The starting design was a 115-residue nanobody (VHH), modelled against the Eco57I restriction-modification methylase domain-containing protein of Brachyspira hyodysenteriae, possibly just one domain of it. All structures and binding effects here were computed, and none was measured. Numbering runs sequentially along each chain rather than by an antibody scheme.

Target: MGERISSVIKKGGFDIIIGNPPYVKEYTDRESFENVKKGNLSKYYQGKMDLWYFFVCFGLDILKENGKLGFIAPNNWITNAGASILRNKVLTDSKILKYIDFGDFRVFLEAGIQTMVFILNKEKN

Starting nanobody: QVQLVESGGALVQPGGSLRLSCAASGFTLLNALVRWYRQAPGKEREWVAGMIVFFGITSYEDSVKGRFTISRDDARNTVYLQMNSLKPEDTAVYYCNVRSNGEYWGQGTQVTVSS

Predicted structure:
């Protein structure tokens, strides 16, 4: 896995990233965020975060120009104070091509969260 | 202190146009997810359209796509729904919903499309 990722990055990155990243509030798992602070993703750290924010930031870093990222995730990154770095990263390094707002429809039966799907195109702005 | 006020609902003939407004006070819409819902008598409320205001990106339910357009006026802290080529099927109470630091609903504005 690591060797294959490194090879793709050497070739200019990925064409497509899709996923349902882990939703972990910083308060509930401080150790994971301490590990992020020690690594190459520390530039994306701010307080009051959710772990999945880093997956978007890192995903945009490893995508080729015009590569696509498609995630399903909580919609609260639009408004949360802890997502300001993420929002700015999306603004500067991508364009939102499409989103689907599930609102009160429960995509995850027991999650109790509002979710959305969004599709990003890697591009500098 | 947070308030959403919809306006612009009216009786209009098929093929006509209306512009609905959703004006917010007590918070800025710049960091908001704005949605329009509608509810016809005897039916469940349905999502119509939305905007992620910070990015200016919009999304529309298939039956209104190409006919309805969301826009914004940041100075007035207001989002609009322009409804063109109205059909009798568009008759409903239209609600503005805003997710921000909380989720807020307006009281609704009646749109009636009839001869």
């Amino acid at each position: 896995m690591g060797e294959r990722i490194s090879s793709v990055i050497k070739k200019g990155g990925f064409d497509i990233i899709i996923g349902n990243p882990p939703y972990v509030k910083e308060y509930t798992d401080r150790e994971s965020f301490e590990n992020v602070k020690k690594g190459n993703l520390s530039k994306y750290y701010q307080g009051k975060m959710d772990l999945w924010y880093f997956f978007v930031c890192f995903g945009l870093d490893i995508l080729k120009e015009n590569g696509k990222l498609g995630f399903i995730a909580p919609n609260n990154w639009i408004t949360n104070a802890g997502a300001s770095i993420l929002r700015n990263k999306v603004l500067t390094d991508s364009k939102i091509l499409k989103y689907i707002d599930f609102g009160d429809f429960r995509v995850f039966l027991e999650a109790g969260i509002q979710t959305m799907v969004f599709i990003l195109n890697k591009e500098k702005n | 202190q947070v308030q959403l006020v919809e306006s612009g609902g009216a009786l209009v003939q098929p093929g006509g146009s209306l512009r609905l407004s959703c004006a917010a006070s007590g918070f800025t819409l710049l960091n908001a997810l704005v949605r329009w819902y509608r509810q016809a008598p005897g039916k469940e409320r349905e999502w119509v359209a939305g905007m992620i205001v910070f990015f200016g990106i919009t999304s529309y339910e298939d039956s209104v796509k190409g006919r309805f357009t969301i826009s914004r006026d940041d100075a007035r802290n207001t989002v609009y729904l322009q409804m063109n080529s109205l059909k009798p099927e568009d008759t409903a109470v239209y609600y503005c919903n805003v997710r921000s630091n909380g989720e807020y609903w307006g009281q609704g504005t009646q749109v009636t499309v009839s001869s």

The binder's CDR2 lay along the target strand carrying Tyr99, hydrogen bonding to that residue, while its Phe54 and Phe55 covered a largely hydrophobic patch nearby. Binder Arg35 and Arg45 formed salt bridges with target Asp101 and Asp104, respectively, and CDR3 reached target Asn75, Thr79 and Gln114. Each round added mutations to the best design so far, called the reference.

In round 1, the binder carrying p.Ile57Lys + p.Arg99Gln was predicted to bind far worse than the reference. Binder Ile57 had rested against target Ile96 and Tyr99, and binder Arg99 had hydrogen bonded to target Asn75. The variant had no reliable pose. Putting a charge on a greasy surface and shortening a polar side chain could each have hurt.

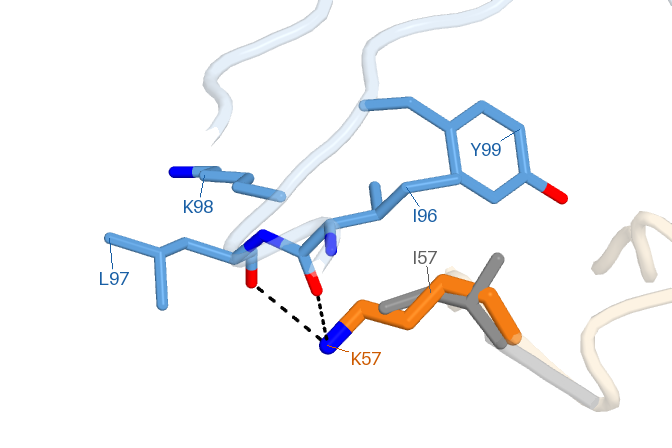
The p.Ile57Lys site near target Ile96 and Tyr99, with the old side chain gray, the new one orange and target residues blue. Only one of the repeated predictions is pictured each time, with dashes for its possible hydrogen bonds; the text goes by what most predictions agree on, which may be fewer bonds.

For round 2, p.Arg35Thr + p.Arg99His, the computed verdict was a badly impaired binder, with no dependable placement. Binder Arg35 in CDR1 had paired with target Asp101 and hydrogen bonded to target Gln114. Threonine has neither the reach nor the charge for that job, and histidine is a short, mostly neutral substitute for the other arginine.

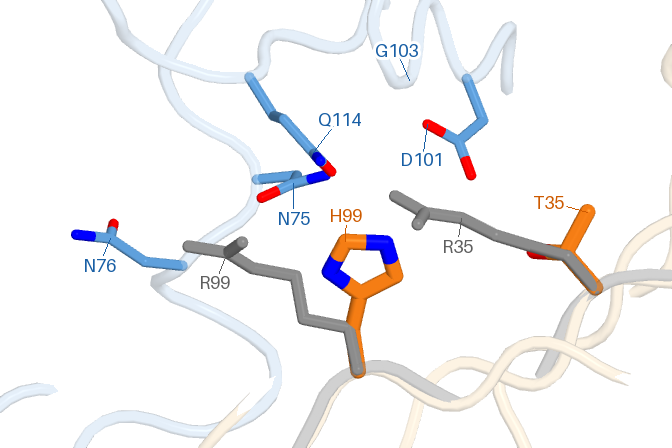
The p.Arg35Thr + p.Arg99His variant laid onto the reference pose, near target Asn75, Asp101 and Gln114.

The expected effect of p.Leu33Glu + p.Gly50Leu + p.Thr58Asp in round 3 was much weaker binding. Binder Leu33 had leaned on target Asn75, the backbone of binder Gly50 had bonded to target Tyr99, and binder Thr58 had only grazed that tyrosine. No clear pose emerged. Glutamate may have been unwelcome near target Asp101, or leucine may have crowded the backbone contact.

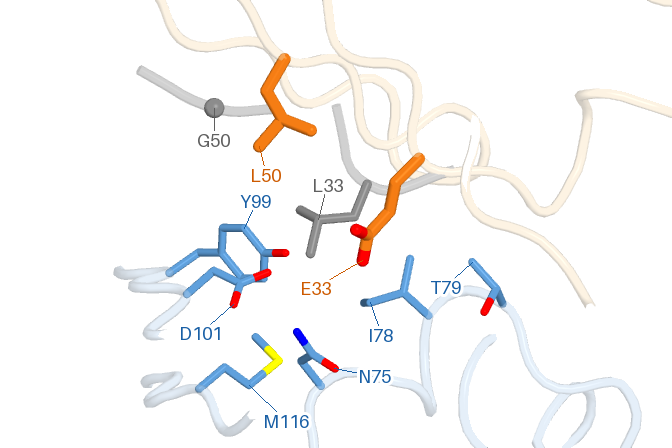
The p.Leu33Glu and p.Gly50Leu sites with target Asn75, Tyr99 and Asp101.

In terms of predicted binding, round 4's p.Asn31Asp + p.Arg35His was a large step backward, and its position on the target was uncertain. Binder Asn31 had only brushed target Ile78 and Thr79, so I would suspect the loss of the arginine's salt bridge first, though the two CDR1 changes were not separated.

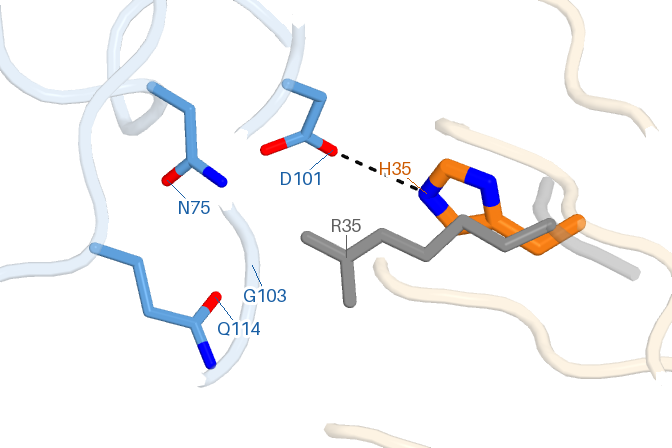
The p.Arg35His site with target Asp101 and Gln114.

With p.Phe55Tyr + p.Ser59Tyr + p.Arg99Tyr, the round 5 binder was predicted to fall far short of the reference. Binder Phe55 had nestled among target Trp77, Arg87, Val90, Leu91 and Ile96, and binder Ser59 had hydrogen bonded to the backbone of target Tyr99. No convincing complex formed. A hydroxyl in that mostly nonpolar pocket could be costly, as could rings replacing the small serine and flexible arginine.

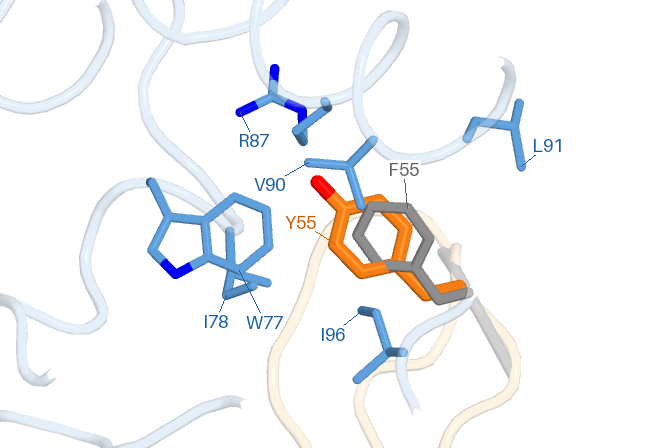
The p.Phe55Tyr site laid onto the reference pose, among target Trp77, Arg87, Val90, Leu91 and Ile96.

Round 6 tried p.Ile52Met + p.Phe54Ile + p.Glu103Arg, and the predicted verdict was severe impairment, without a settled pose. Binder Ile52 had contacted target Ile78 and Tyr99, and binder Phe54 target Leu91. Binder Glu103 had hydrogen bonded to target Gln114 while sitting near the like-charged target Asp104. Reversing its charge looked sensible, but any benefit may have been swamped by reshaping two hydrophobic contacts.

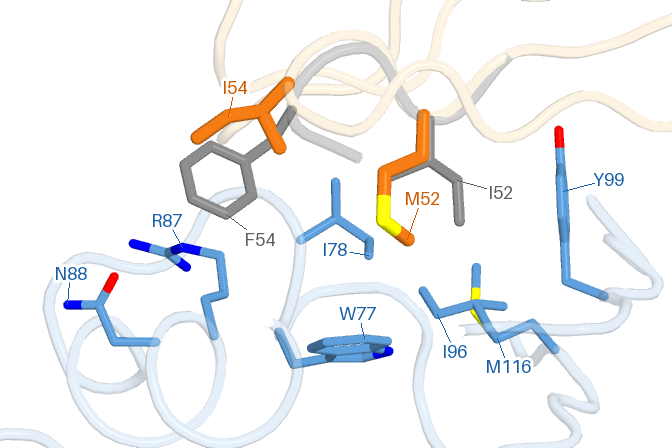
The p.Ile52Met and p.Phe54Ile sites laid onto the reference pose, near target Ile78, Ile96 and Tyr99.

In round 7, the expected effect of p.Leu30Ile + p.Ala32Ser + p.Ile57Ser was much stronger binding, and this became the reference. Binder position 30 made no steady contact before or after, Ser32 skimmed target Ile78 much as alanine had, and Ser57 kept isoleucine's contacts with target Ile96 and Tyr99.

Elsewhere, binder Leu33 gained target Ile78 and Met116, binder Arg99 gained target Gln114, and binder Arg45 lost its salt bridge. The smaller residue at 57 may have let the binder settle differently, but the credit belongs to all three mutations together.

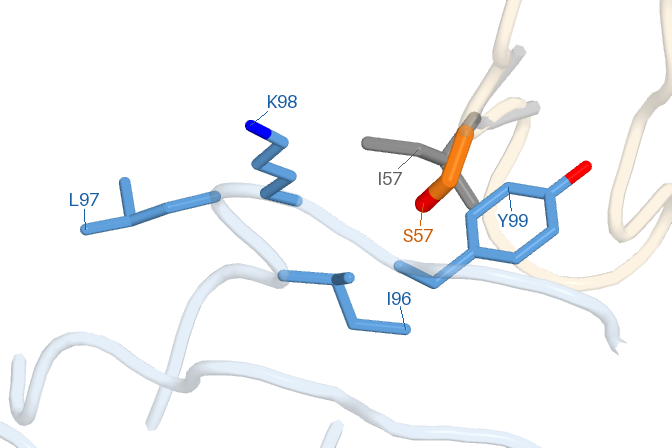
The p.Ile57Ser site with target Ile96 and Tyr99.

For predicted binding, p.Gly50Val + p.Phe55Gln + p.Arg99Ser in round 8 was a major setback, leaving no trustworthy pose. Polar glutamine replaced the binder ring that had touched five target residues, valine added bulk beside a backbone hydrogen bond, and serine was probably too short for target Asn75 and Gln114.

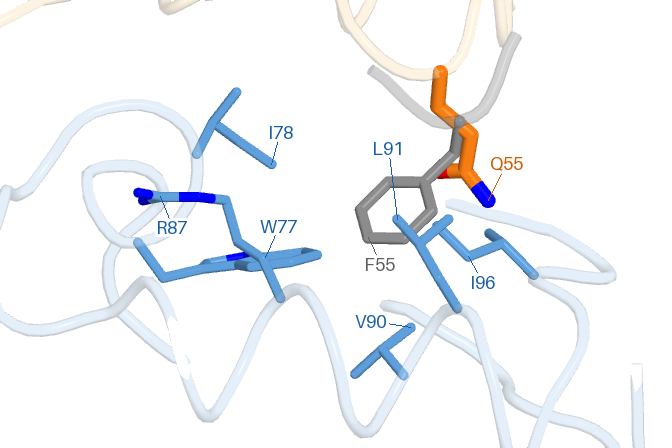
The p.Phe55Gln site with target Trp77, Arg87, Val90, Leu91 and Ile96.

The round 9 binder, carrying p.Ser32Asp + p.Ser57Arg, was predicted to underperform the reference by a wide margin and could not be placed with confidence. Both serines had faced largely nonpolar target residues, Ile78 for one and Ile96 and Tyr99 for the other. As with lysine earlier, a long cation at binder position 57 may have fitted poorly near target Lys98.

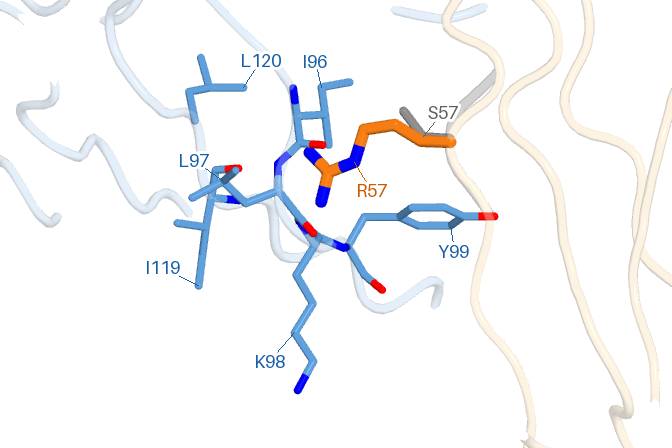
The p.Ser57Arg site laid onto the reference pose, beside target Ile96, Lys98 and Tyr99.

The computed verdict on round 10, p.Thr28Ser + p.Gly56Asn, was a roughly equivalent binder. Neither binder position, one in CDR1 and one in CDR2, touched the target consistently before or after, which probably explains the indifference. The mutations were not carried forward.

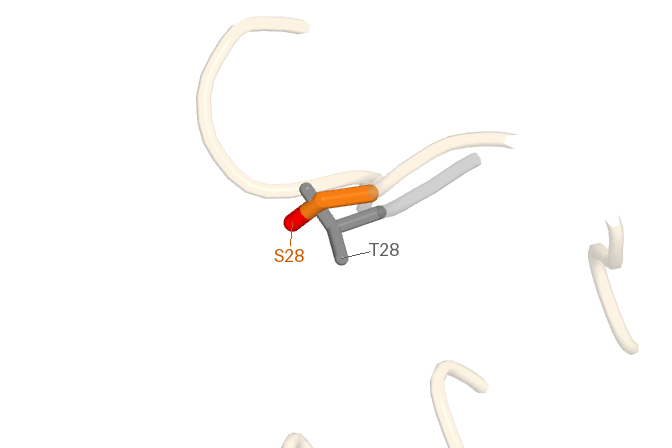
The p.Thr28Ser site, with no target residue close enough to draw.

The modelled effect of p.Met51Arg + p.Ser57Tyr in round 11 was far weaker binding, with no credible pose. Binder Met51 had bonded to target Tyr99 through its backbone, which arginine could also do in principle, so that contact alone did not explain the result. The new charge may have unsettled CDR2, or tyrosine may have been too large where serine had fitted.

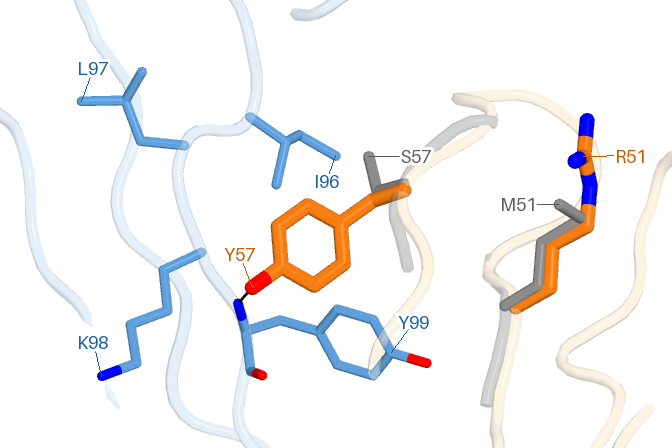
The p.Met51Arg and p.Ser57Tyr sites with target Ile96, Lys98 and Tyr99.

In predicted binding, round 12's p.Asn31Phe + p.Leu33Tyr was a long step down from the reference. Binder Asn31 had lain at the rim near target Ile78, Thr79 and Arg87, while binder Leu33 had fitted against target Asn75, Ile78 and Met116. The pose became uncertain, perhaps because two aromatic rings overfilled the space beside CDR1.

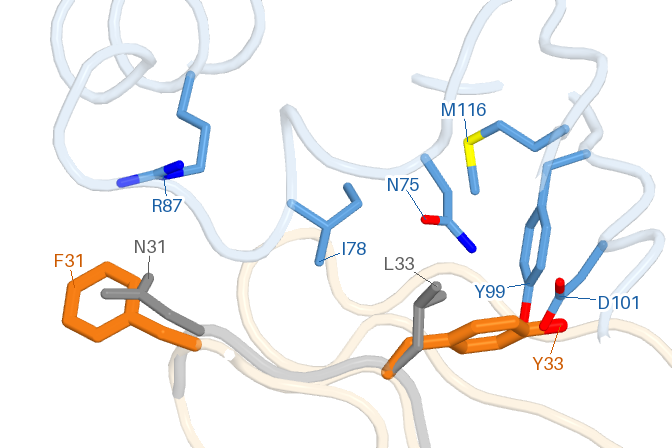
The p.Asn31Phe + p.Leu33Tyr variant laid onto the reference pose, near target Asn75, Ile78, Arg87 and Met116.

Carrying p.Leu33Ile + p.Met51Arg + p.Arg99Ser, the round 13 binder was predicted to trail the reference badly, and no firm pose was found. Isoleucine kept binder position 33 hydrophobic but moved its branch nearer the backbone. The other two mutations had each appeared in a poorly rated variant already, so this said little about isoleucine itself.

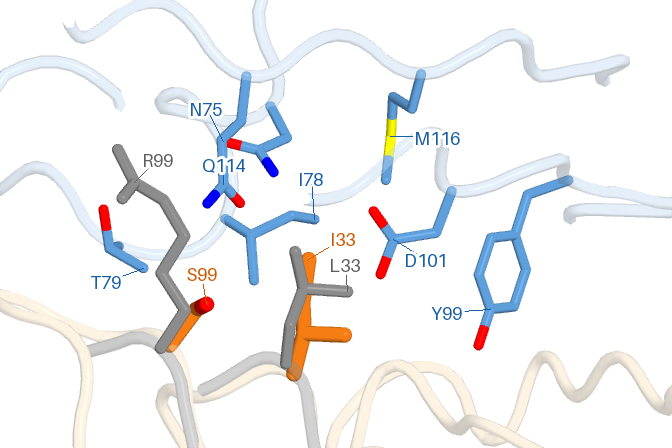
The p.Leu33Ile and p.Arg99Ser sites laid onto the reference pose, near target Asn75, Ile78, Gln114 and Met116.

For p.Arg35Asn + p.Arg99Leu in round 14, the predicted verdict was a greatly impaired binder with no well-defined placement. Two positive charges were removed from a polar region formed by target Asn75, Asp101 and Gln114. Asparagine cannot make the salt bridge, and leucine's side chain cannot hydrogen bond.

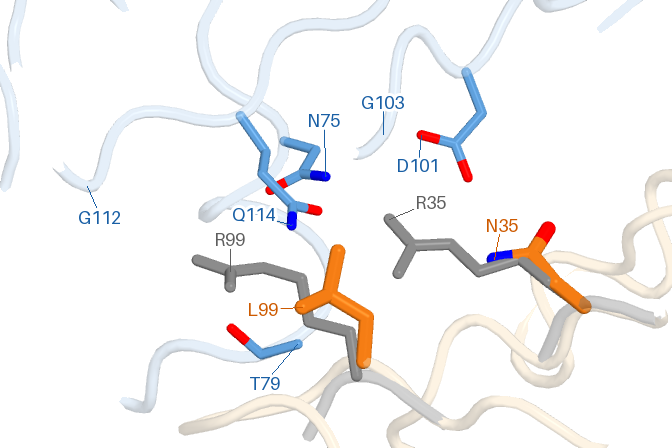
The p.Arg35Asn + p.Arg99Leu variant laid onto the reference pose, near target Asn75, Asp101 and Gln114.

The expected effect of round 15's p.Ser59Thr + p.Arg99Lys was stronger binding, and this variant became the reference. Binder Thr59 still lay against target Tyr99 but lacked serine's hydrogen bond to its backbone. Binder Lys99 touched target Asn75 and Gln114 without arginine's hydrogen bond to Asn75.

Losing two hydrogen bonds does not explain a gain, though it suggested that neither was essential. Unlike the earlier replacements at binder position 99, lysine preserved both length and positive charge, which may be what mattered there.

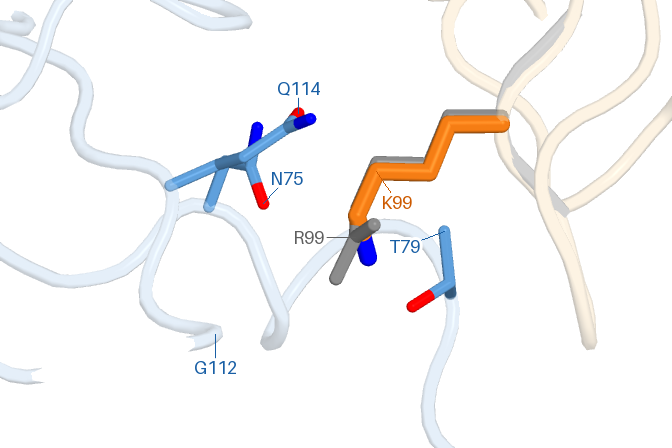
The p.Arg99Lys site with target Asn75 and Gln114.

As for predicted binding, p.Asn31Leu + p.Ser57Tyr in round 16 was a steep drop from the new reference, again without a reliable pose. Binder Asn31 had made only glancing contacts, while binder Ser57 had sat against target Tyr99. A second poor result with tyrosine at 57 was consistent with limited room, although it was never tried alone.

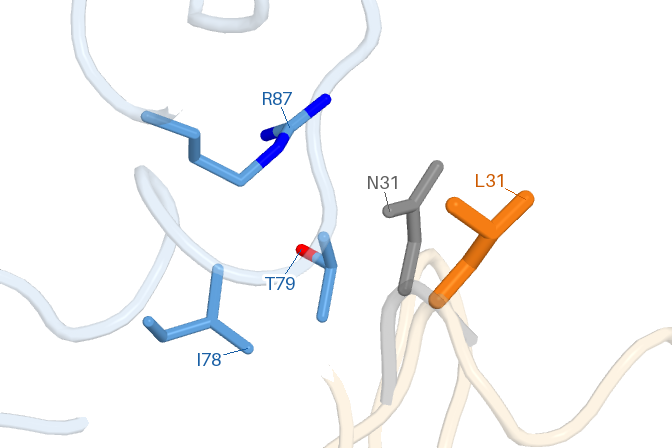
The p.Asn31Leu site laid onto the reference pose, near target Ile78, Thr79 and Arg87.

In round 17, the binder with p.Leu33Tyr + p.Arg35Glu was predicted to bind far less well than the reference. This time there was a pose to inspect. Binder Tyr33 kept target Ile78 and gained packing and a hydrogen bond with target Tyr99, but gave up leucine's contacts with target Asn75, Asp101 and Met116. Binder Glu35 put a negative charge beside target Asp101, losing both the salt bridge and the bond to target Gln114.

Binder Met51 also lost its backbone hydrogen bond, and binder Lys99 both its contacts. Repulsion and added bulk plausibly disturbed the wider interface.

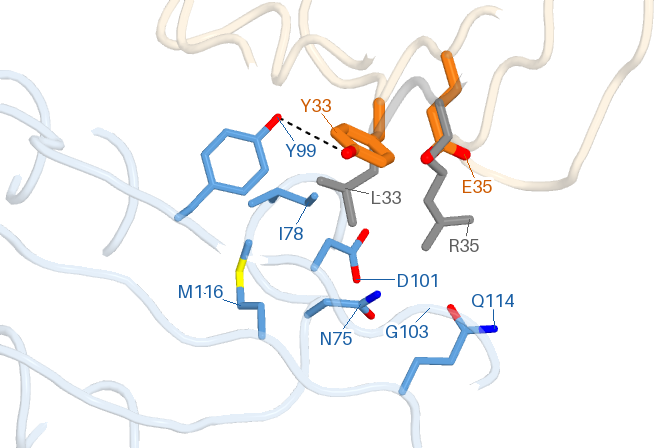
The p.Leu33Tyr and p.Arg35Glu sites with target Ile78, Tyr99, Asp101 and Gln114.

The computed verdict on round 18, p.Leu33Gly + p.Ile52Glu + p.Ser57Asp, was a much poorer binder whose pose was unresolved. Glycine removed a binder side chain that had touched four target residues. The two acids landed where the binder had met target Ile78 and Tyr99, and burying charge against such surfaces is usually expensive.

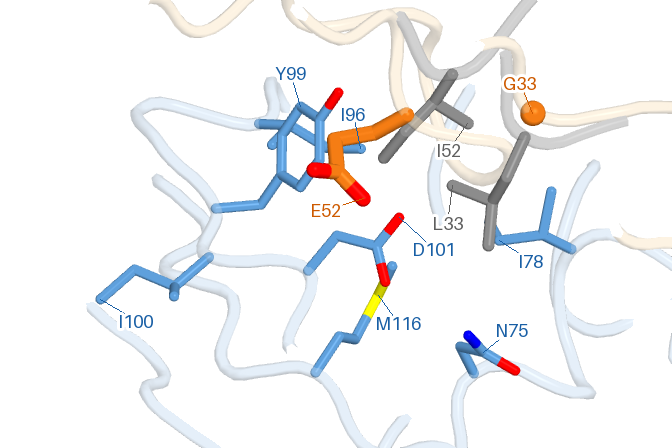
The p.Leu33Gly and p.Ile52Glu sites laid onto the reference pose, near target Ile78, Tyr99 and Met116.

The best design overall came from round 15 and carried p.Leu30Ile + p.Ala32Ser + p.Ile57Ser + p.Ser59Thr + p.Arg99Lys. It was predicted to bind far better than the start, with a confidently modelled interface.

Final nanobody: QVQLVESGGALVQPGGSLRLSCAASGFTLINSLVRWYRQAPGKEREWVAGMIVFFGSTTYEDSVKGRFTISRDDARNTVYLQMNSLKPEDTAVYYCNVKSNGEYWGQGTQVTVSS

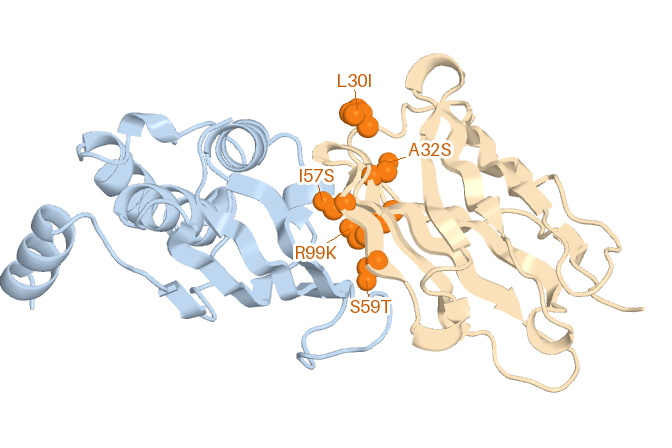
The whole final complex, with the target pale blue, the binder pale orange and side chains differing from the start as orange spheres.

Because every round combined mutations, the preferences at single positions are inferences. The predictions favored a CDR2 whose backbone at positions 50 to 52 hydrogen bonded to target Tyr99, with small serine and threonine side chains at 57 and 59 lying against it. They favored hydrophobic binder residues around that contact: Phe55 among target Trp77, Arg87, Val90, Leu91 and Ile96, Phe54 beside it, and Ile52 and Leu33 on target Ile78. On the polar side, they favored binder Arg35 pairing with target Asp101 and a long cation at binder position 99 reaching target Asn75 and Gln114.

The things to avoid, by these predictions, were charged or aromatic side chains at binder position 57, added bulk at 50, polar groups at 55, acids at 33 or 52, a ring or a gap in place of Leu33, and loss of the positive charge at 35 or 99.